The target is a glyoxalase/bleomycin resistance/dioxygenase family protein from Rhodovarius.

Target sequence: MIGSHITFLYAENPAPCWDFYEGVLGLALARDQGRVRIYAMPGGGYLGVCQARAPRLAPMERQEGSVMLTLVVDDVPAWHARLAAHGPSPVMLSEAFRIEHFFLQDPAGHVVEVQRFLEPLP

Starting nanobody binder, numbered sequentially: EVQLVESGGGLVQPGGSLRLSCAASGGTSSINIMGWFRQAPGKEREFVAAIIWRDGSTAYADSVKGRFTISADNSKNTAYLQMNSLKPEDTAVYYCAKWRLGNKKDWGQGTLVTVSS

Folding the sequences together gives this model.
Amino acid sequence: MIGSHITFLYAENPAPCWDFYEGVLGLALARDQGRVRIYAMPGGGYLGVCQARAPRLAPMERQEGSVMLTLVVDDVPAWHARLAAHGPSPVMLSEAFRIEHFFLQDPAGHVVEVQRFLEPLP
Amino acid sequence: EVQLVESGGGLVQPGGSLRLSCAASGGTSSINIMGWFRQAPGKEREFVAAIIWRDGSTAYADSVKGRFTISADNSKNTAYLQMNSLKPEDTAVYYCAKWRLGNKKDWGQGTLVTVSS
Repeated sequence: MIGSHITFLYAENPAPCWDFYEGVLGLALARDQGRVRIYAMPGGGYLGVCQARAPRLAPMERQEGSVMLTLVVDDVPAWHARLAAHGPSPVMLSEAFRIEHFFLQDPAGHVVEVQRFLEPLP
Repeated sequence: EVQLVESGGGLVQPGGSLRLSCAASGGTSSINIMGWFRQAPGKEREFVAAIIWRDGSTAYADSVKGRFTISADNSKNTAYLQMNSLKPEDTAVYYCAKWRLGNKKDWGQGTLVTVSS
């Protein structure tokens, strides 16, 4: 049985991201391994933010990334206001996908989606 | 570099309709959000509408909700703003925008819409 999951994000300079996920988003630090910090998600699972290692990958634009972190919240407009300094997109509604959401970038350029489902996931 | 070219502005009577177009070129992003802002004389530029290409999610300013519809045609890389039931207070230069997350947008040059009898 798969018991949990950890998603790792990588940044050349992770400290601004650590400040963002810990300080701005308020995620609980579960483990600090020096070059890696792992945060507990309130609903289960973990998010890790790791310093990129050598051989160093070339920087890539996170807007084109194949992976996107989606944070599920209960009050999307309130989070949008809270994150105003981080250049979020407008709050948008998709009736087809039954979500209310917006997007922003973390300090390393990872695209982050903040959303709620109009119908809770089972 | 992204380039945005607006068209479709003009003079129309109150109650009339116009459709604005914004053709986009360049730019690469996993999130393609385009939209419209407007600026009336002596006022700040204000948000009008936005759409995400990927899933058709939309947002509208309260002042235009129910009267304006934003849409997208991926095959032409073009966003459209259908403006119905136009009022004199809709008179403004309308700017197409593409969001570049992180407090940046690419802007078009603007197209003038005048609603006057």

Structures and outcomes alike are computed rather than measured, with each mutation's effect inferred from a modelled complex.

How does mutating binder arginine 54 to serine, arginine 100 to tyrosine and asparagine 103 to glycine alter the interaction? Arg54 in CDR2 grazes target Met68, Phe103 and Glu113. In CDR3, Arg100 brushes target Gln105 and Asn103 rests against target Gly87.

Prediction: The interaction is enhanced, and this becomes the working design. Ser54 makes no lasting contact, Tyr100 and Gly103 skim target Gly87, and binder Leu101 trades target Ser89 for Val111. That more hydrophobic partner may help, but no single mutation can take the credit.

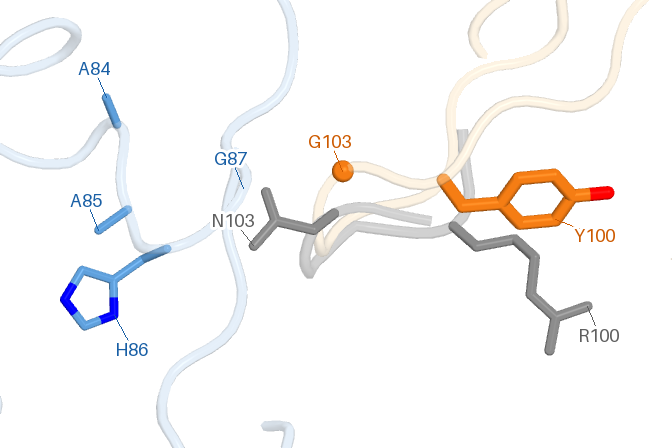
Asparagine 103 to glycine and arginine 100 to tyrosine near target His86 and Gly87, with old side chains gray, new ones orange and target residues blue. Only one of the repeated predictions is pictured each time, with dashes for its possible hydrogen bonds; the text counts only contacts that most of the models share.

Is there cause for concern in mutating CDR1 serine 29 to glycine and serine 30 to glycine? Ser29 grazes target Glu61, and Ser30 lies against target Gln63.

Prediction: No, binding seems unaffected, and the working design stays. Gly29 brushes target Gln63, and Gly30 skims Arg62, Gln63 and Glu64. The serine side chains apparently contribute little.

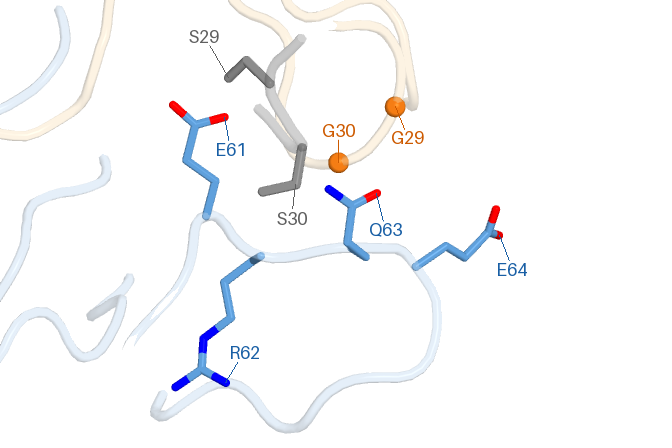
Serine 29 to glycine and serine 30 to glycine beside target Glu61 through Glu64.

Is CDR3 glycine 102 to glutamate expected to enhance or reduce affinity? Gly102 forms a backbone hydrogen bond with target Gly87.

Prediction: It is expected to reduce affinity and is dropped. Glu102 loses the bond and only grazes target Gln105, while binder Leu101 leaves target Leu104. A side chain here may keep the two backbones from meeting.

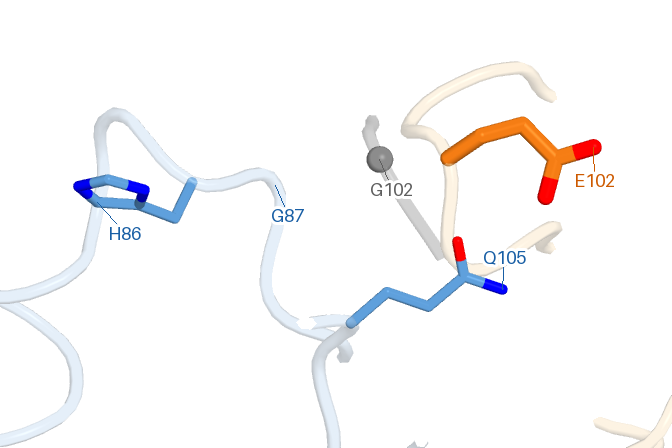
Glycine 102 to glutamate near target His86, Gly87 and Gln105.

What follows for target engagement from threonine 58 to alanine with glycine 103 to valine? Thr58 in CDR2 hydrogen-bonds backbone to backbone with target Leu93, and Gly103 brushes target Gly87.

Prediction: Engagement is probably far weaker, and neither mutation is kept. The binder has no reliable placement, so its contacts cannot be read. Alanine can still make backbone bonds, and branched valine might crowd CDR3, but either could be responsible.

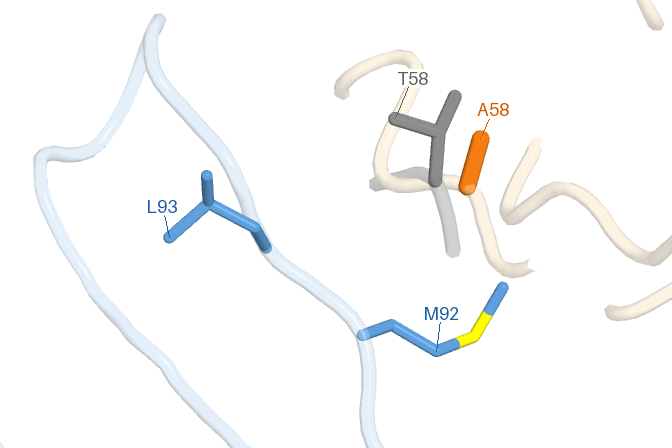
Threonine 58 to alanine near target Met92 and Leu93.

Does CDR2 isoleucine 52 to leucine raise binding? Ile52 sits against target Met92 and Phe103.

Prediction: It does, and Leu52 joins the working design. It keeps both partners, while binder Ile33 replaces Ala50 against target Met92. Leucine branches farther from the backbone, which may fit this hydrophobic patch better at the same size.

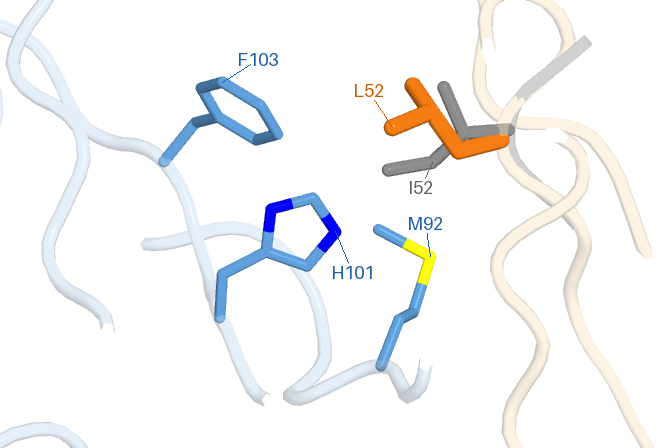
Isoleucine 52 to leucine beside target Met92, His101 and Phe103.

How does CDR1 threonine 28 to isoleucine alter the interaction? Thr28 has no lasting contact with the target.

Prediction: The interaction is diminished, so Thr28 stays. Ile28 makes no steady contact either. Binder Phe47 gains target Pro90, but binder Ile31 loses target Phe103, and binder Leu101 loses target Leu104 and Gln105. The effect looks indirect, perhaps a shift in how the binder sits.

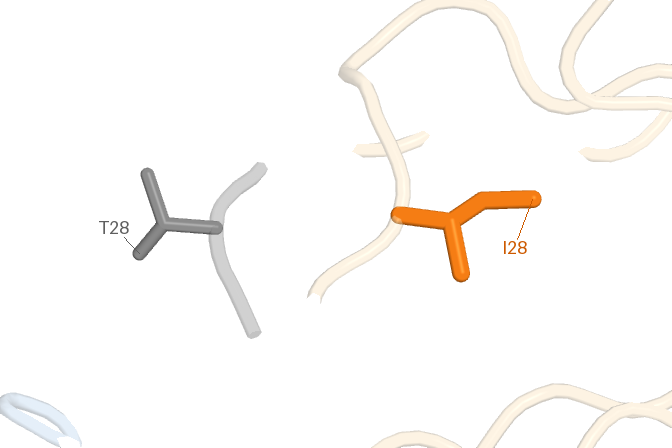
Threonine 28 to isoleucine, with the old binder overlaid on the new pose and no target residue near enough to draw.

Should serine 30 to isoleucine with tryptophan 99 to phenylalanine be a worry? In the working design, Ser30 lies against target Glu61, and Trp99 in CDR3 against target Pro90.

Prediction: No, binding seems about the same, and the pair is not adopted. Ile30 grazes target Gln63, and Phe99 keeps Pro90, so the smaller ring apparently suffices. Binder Gly103 loses a backbone hydrogen bond that it makes with target Gly87 in the working design, at no evident net cost.

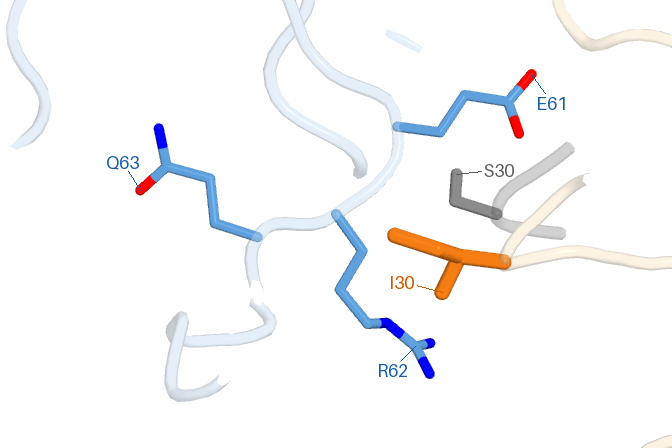
Serine 30 to isoleucine near target Glu61, Arg62 and Gln63.

Are isoleucine 31 to valine, aspartate 55 to glutamate and threonine 58 to tyrosine together expected to enhance or reduce affinity? Ile31 in CDR1 touches target Phe103, Asp55 in CDR2 touches target Phe97, and Thr58 bonds to the backbone of target Leu93.

Prediction: They are expected to do neither and are set aside. All these contacts survive, and Tyr58 adds packing against target Leu93 and Glu95, plus a hydrogen bond to Glu95. The additions may be worth little, or be offset by the other mutations.

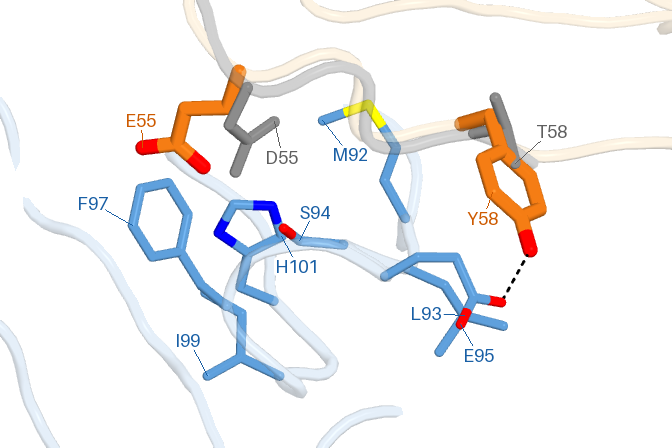
Aspartate 55 to glutamate and threonine 58 to tyrosine near target Leu93, Glu95 and Phe97.

What does serine 30 to isoleucine alone mean for engagement? Ser30 rests against target Glu61.

Prediction: Engagement probably does not change, and Ser30 stays. Ile30 settles against target Gln63, but this polar stretch seems to offer a hydrophobic side chain little reward.

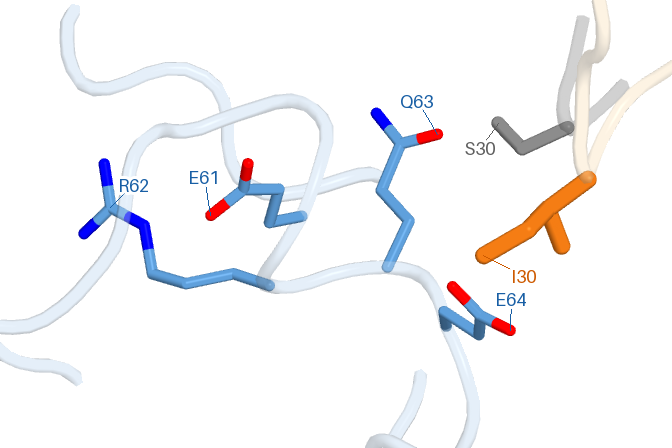
Serine 30 to isoleucine beside target Glu61 through Glu64.

Does alanine 50 to tyrosine with glycine 102 to tyrosine raise binding? Ala50 in CDR2 grazes target Pro90, and Gly102 bonds to the backbone of target Gly87.

Prediction: It doesn't; it lowers binding sharply, and both are discarded. Tyr50 packs against target Pro90, Tyr102 touches and hydrogen-bonds to target Gln105, and binder Trp99 gains target Pro88 and Ser89. However, both backbone bonds to Gly87 vanish, and binder Leu101 loses target Val111. CDR3 is probably displaced, though either tyrosine could contribute.

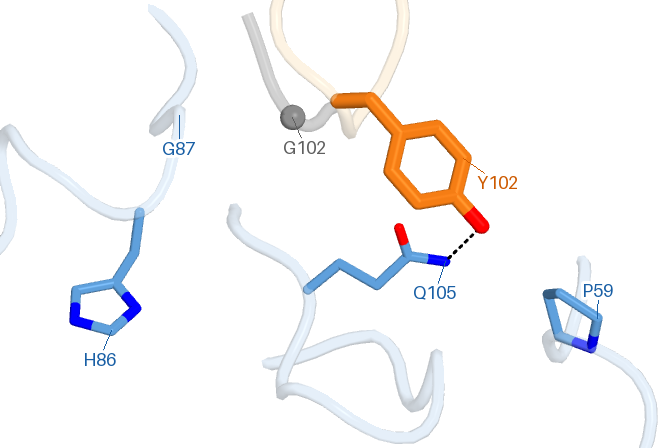
Glycine 102 to tyrosine near target His86, Gly87 and Gln105.

How does CDR1 serine 29 to threonine alter the interaction? Ser29 brushes target Glu61.

Prediction: It leaves the interaction essentially unaltered and is not kept. Thr29 brushes the same residue, and an extra methyl group probably matters little at so loose a contact.

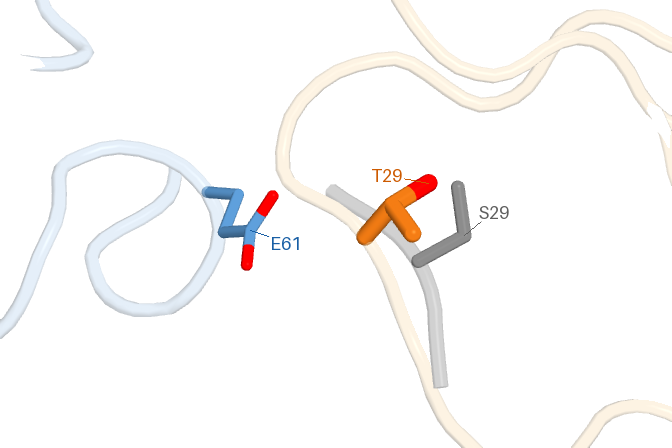
Serine 29 to threonine beside target Glu61.

Is there reason to worry about serine 29 to proline, serine 57 to leucine and glycine 103 to phenylalanine? Ser29 skims target Glu61, and Gly103 bonds to the backbone of target Gly87. Ser57 in CDR2 nestles against target Met92, Ser94 and His101, hydrogen-bonding to the histidine.

Prediction: Yes, binding is predicted to worsen greatly, and all are dropped. No dependable pose emerges. Leucine lacks serine's hydroxyl, proline restricts the backbone and phenylalanine adds bulk, but their effects cannot be separated.

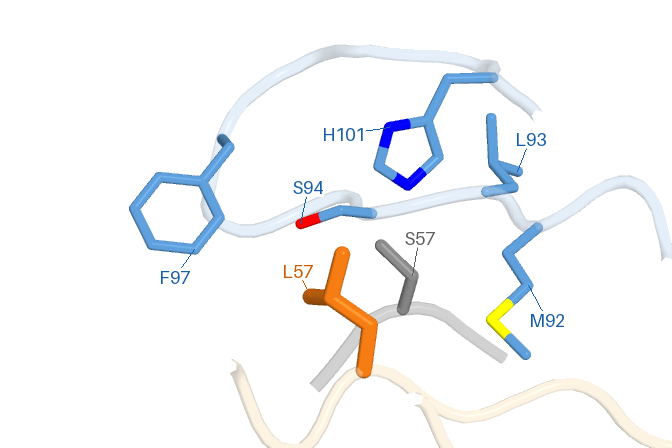
Serine 57 to leucine among target Met92, Ser94, Phe97 and His101.

Is CDR2 alanine 59 to valine expected to enhance or reduce affinity? Ala59 lies against target Met92.

Prediction: It is expected to do neither, so Ala59 stays. Val59 keeps Met92, suggesting room for a slightly larger side chain. The bond from binder Gly103 to target Gly87 again disappears without evident cost.

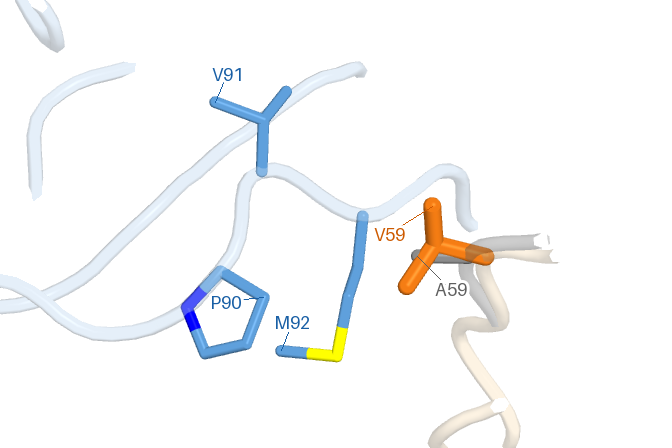
Alanine 59 to valine beside target Pro90, Val91 and Met92.

What is the consequence of glycine 102 to phenylalanine for engagement? Gly102 makes its backbone bond with target Gly87.

Prediction: Engagement is probably weaker, and Gly102 stays. Phe102 lies against target Gln105, but neither it nor binder Gly103 bonds to Gly87. Glutamate, tyrosine and phenylalanine all lose the bond at 102, suggesting that this close approach needs glycine.

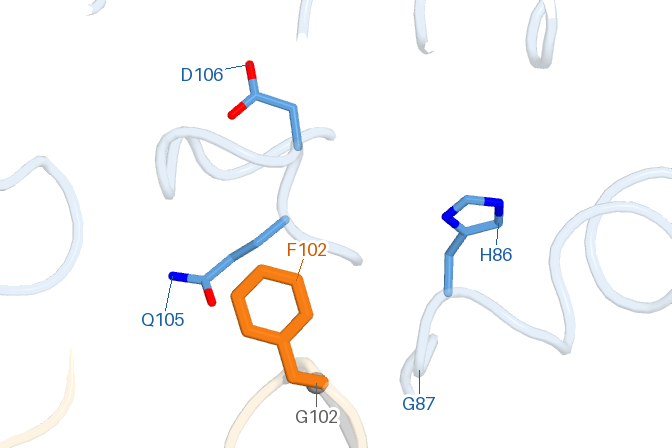
Glycine 102 to phenylalanine near target Gly87, Gln105 and Asp106.

Does serine 57 to histidine raise binding? Ser57 touches target Met92 and Ser94 and hydrogen-bonds to target His101.

Prediction: It doesn't; binding falls steeply, and Ser57 stays. His57 keeps those contacts, reaches target Phe97 and Ile99, and adds a hydrogen bond to Ser94. Yet binder Ala59 loses target Met92, and binder Gly103 loses its bond to target Gly87. The ring may gain local contacts by levering the rest of the binder out of place.

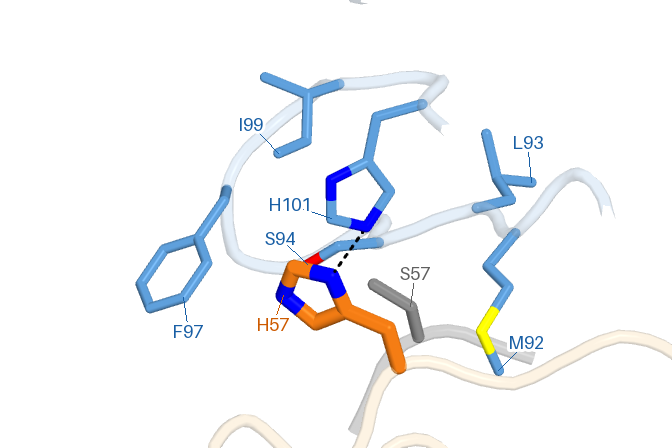
Serine 57 to histidine among target Met92, Ser94, Phe97, Ile99 and His101.

How does tryptophan 53 to phenylalanine with tryptophan 99 to phenylalanine alter the interaction? Trp53 in CDR2 has no stable target contact, while Trp99 rests on target Pro90.

Prediction: The interaction is enhanced, and both enter the working design. Phe53 also lacks a stable partner and Phe99 keeps Pro90, so the contacts do not explain the gain. Phe99 brought no benefit alongside Ile30, which hints at a role for position 53, though that mutation is never tested alone.

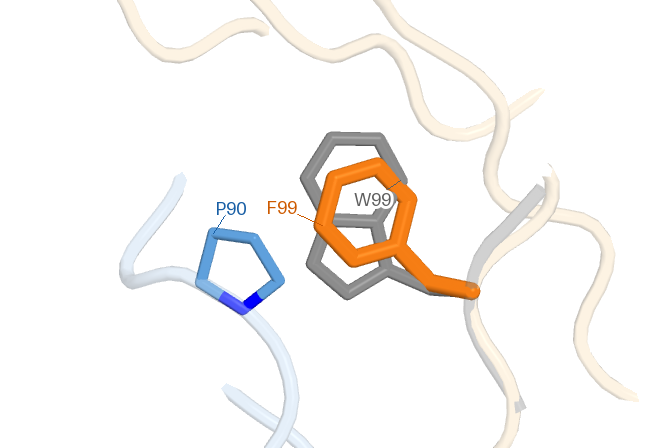
Tryptophan 99 to phenylalanine beside target Pro90.

Should alanine 59 to tyrosine be a concern? Ala59 sits against target Met92.

Prediction: Yes, binding is predicted to worsen, so Ala59 stays. Tyr59 only skims target Pro90, Val91 and Met92. A site that accepts valine is probably too tight for this ring.

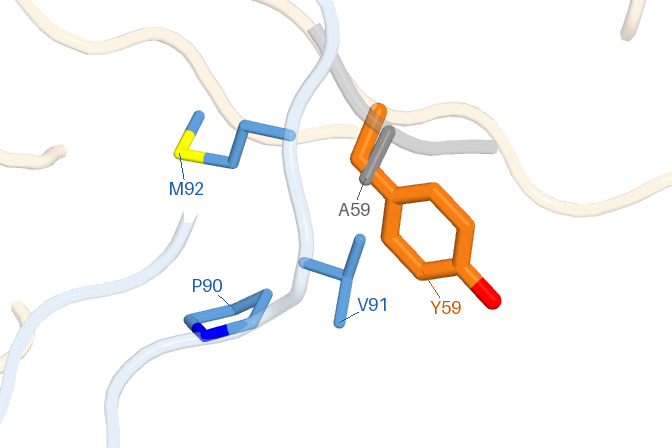
Alanine 59 to tyrosine near target Pro90, Val91 and Met92.

The best design carries Leu52, Phe53, Ser54, Phe99, Tyr100 and Gly103. It has a confidently modelled interface and is predicted to bind far better than the starting nanobody.

Final sequence: EVQLVESGGGLVQPGGSLRLSCAASGGTSSINIMGWFRQAPGKEREFVAAILFSDGSTAYADSVKGRFTISADNSKNTAYLQMNSLKPEDTAVYYCAKFYLGGKKDWGQGTLVTVSS

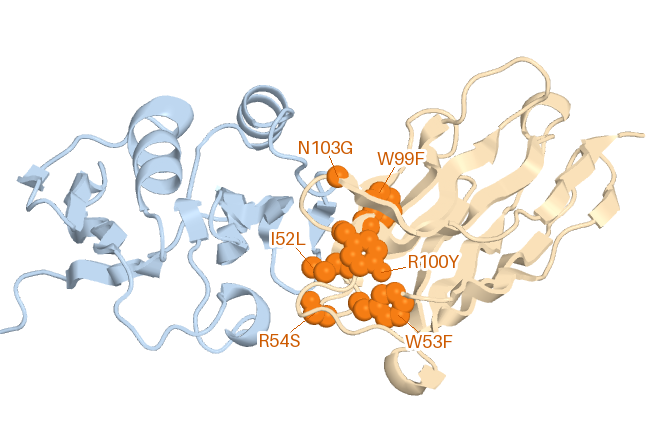
The final complex, with the target pale blue, the binder pale orange and side chains that differ from the start as orange spheres.

For this target, the predictions favor close hydrophobic packing combined with backbone hydrogen bonds. Binder Ile31, Ile33, Leu52 and Leu101 cover the patch formed by target Met92, Phe103 and Val111, with leucine preferred to isoleucine at 52. Binder position 59 suits alanine or valine against target Met92, and an aromatic ring at 99 meets target Pro90, with phenylalanine sufficient.

The polar contacts favor a small serine at binder position 57, bonded to target His101, and glycine at 102, bonded to target Gly87. Glycine also looks safest at binder position 103, although its own bond appears dispensable. Binder position 58 pairs with target Leu93 through the backbone, with either threonine or tyrosine, and an acidic residue at 55 lies against target Phe97.

The predictions offer little reward for varying binder positions 29 and 30. They count against isoleucine at 28 and bulky side chains at 57, 59 or 102, even where these make new contacts.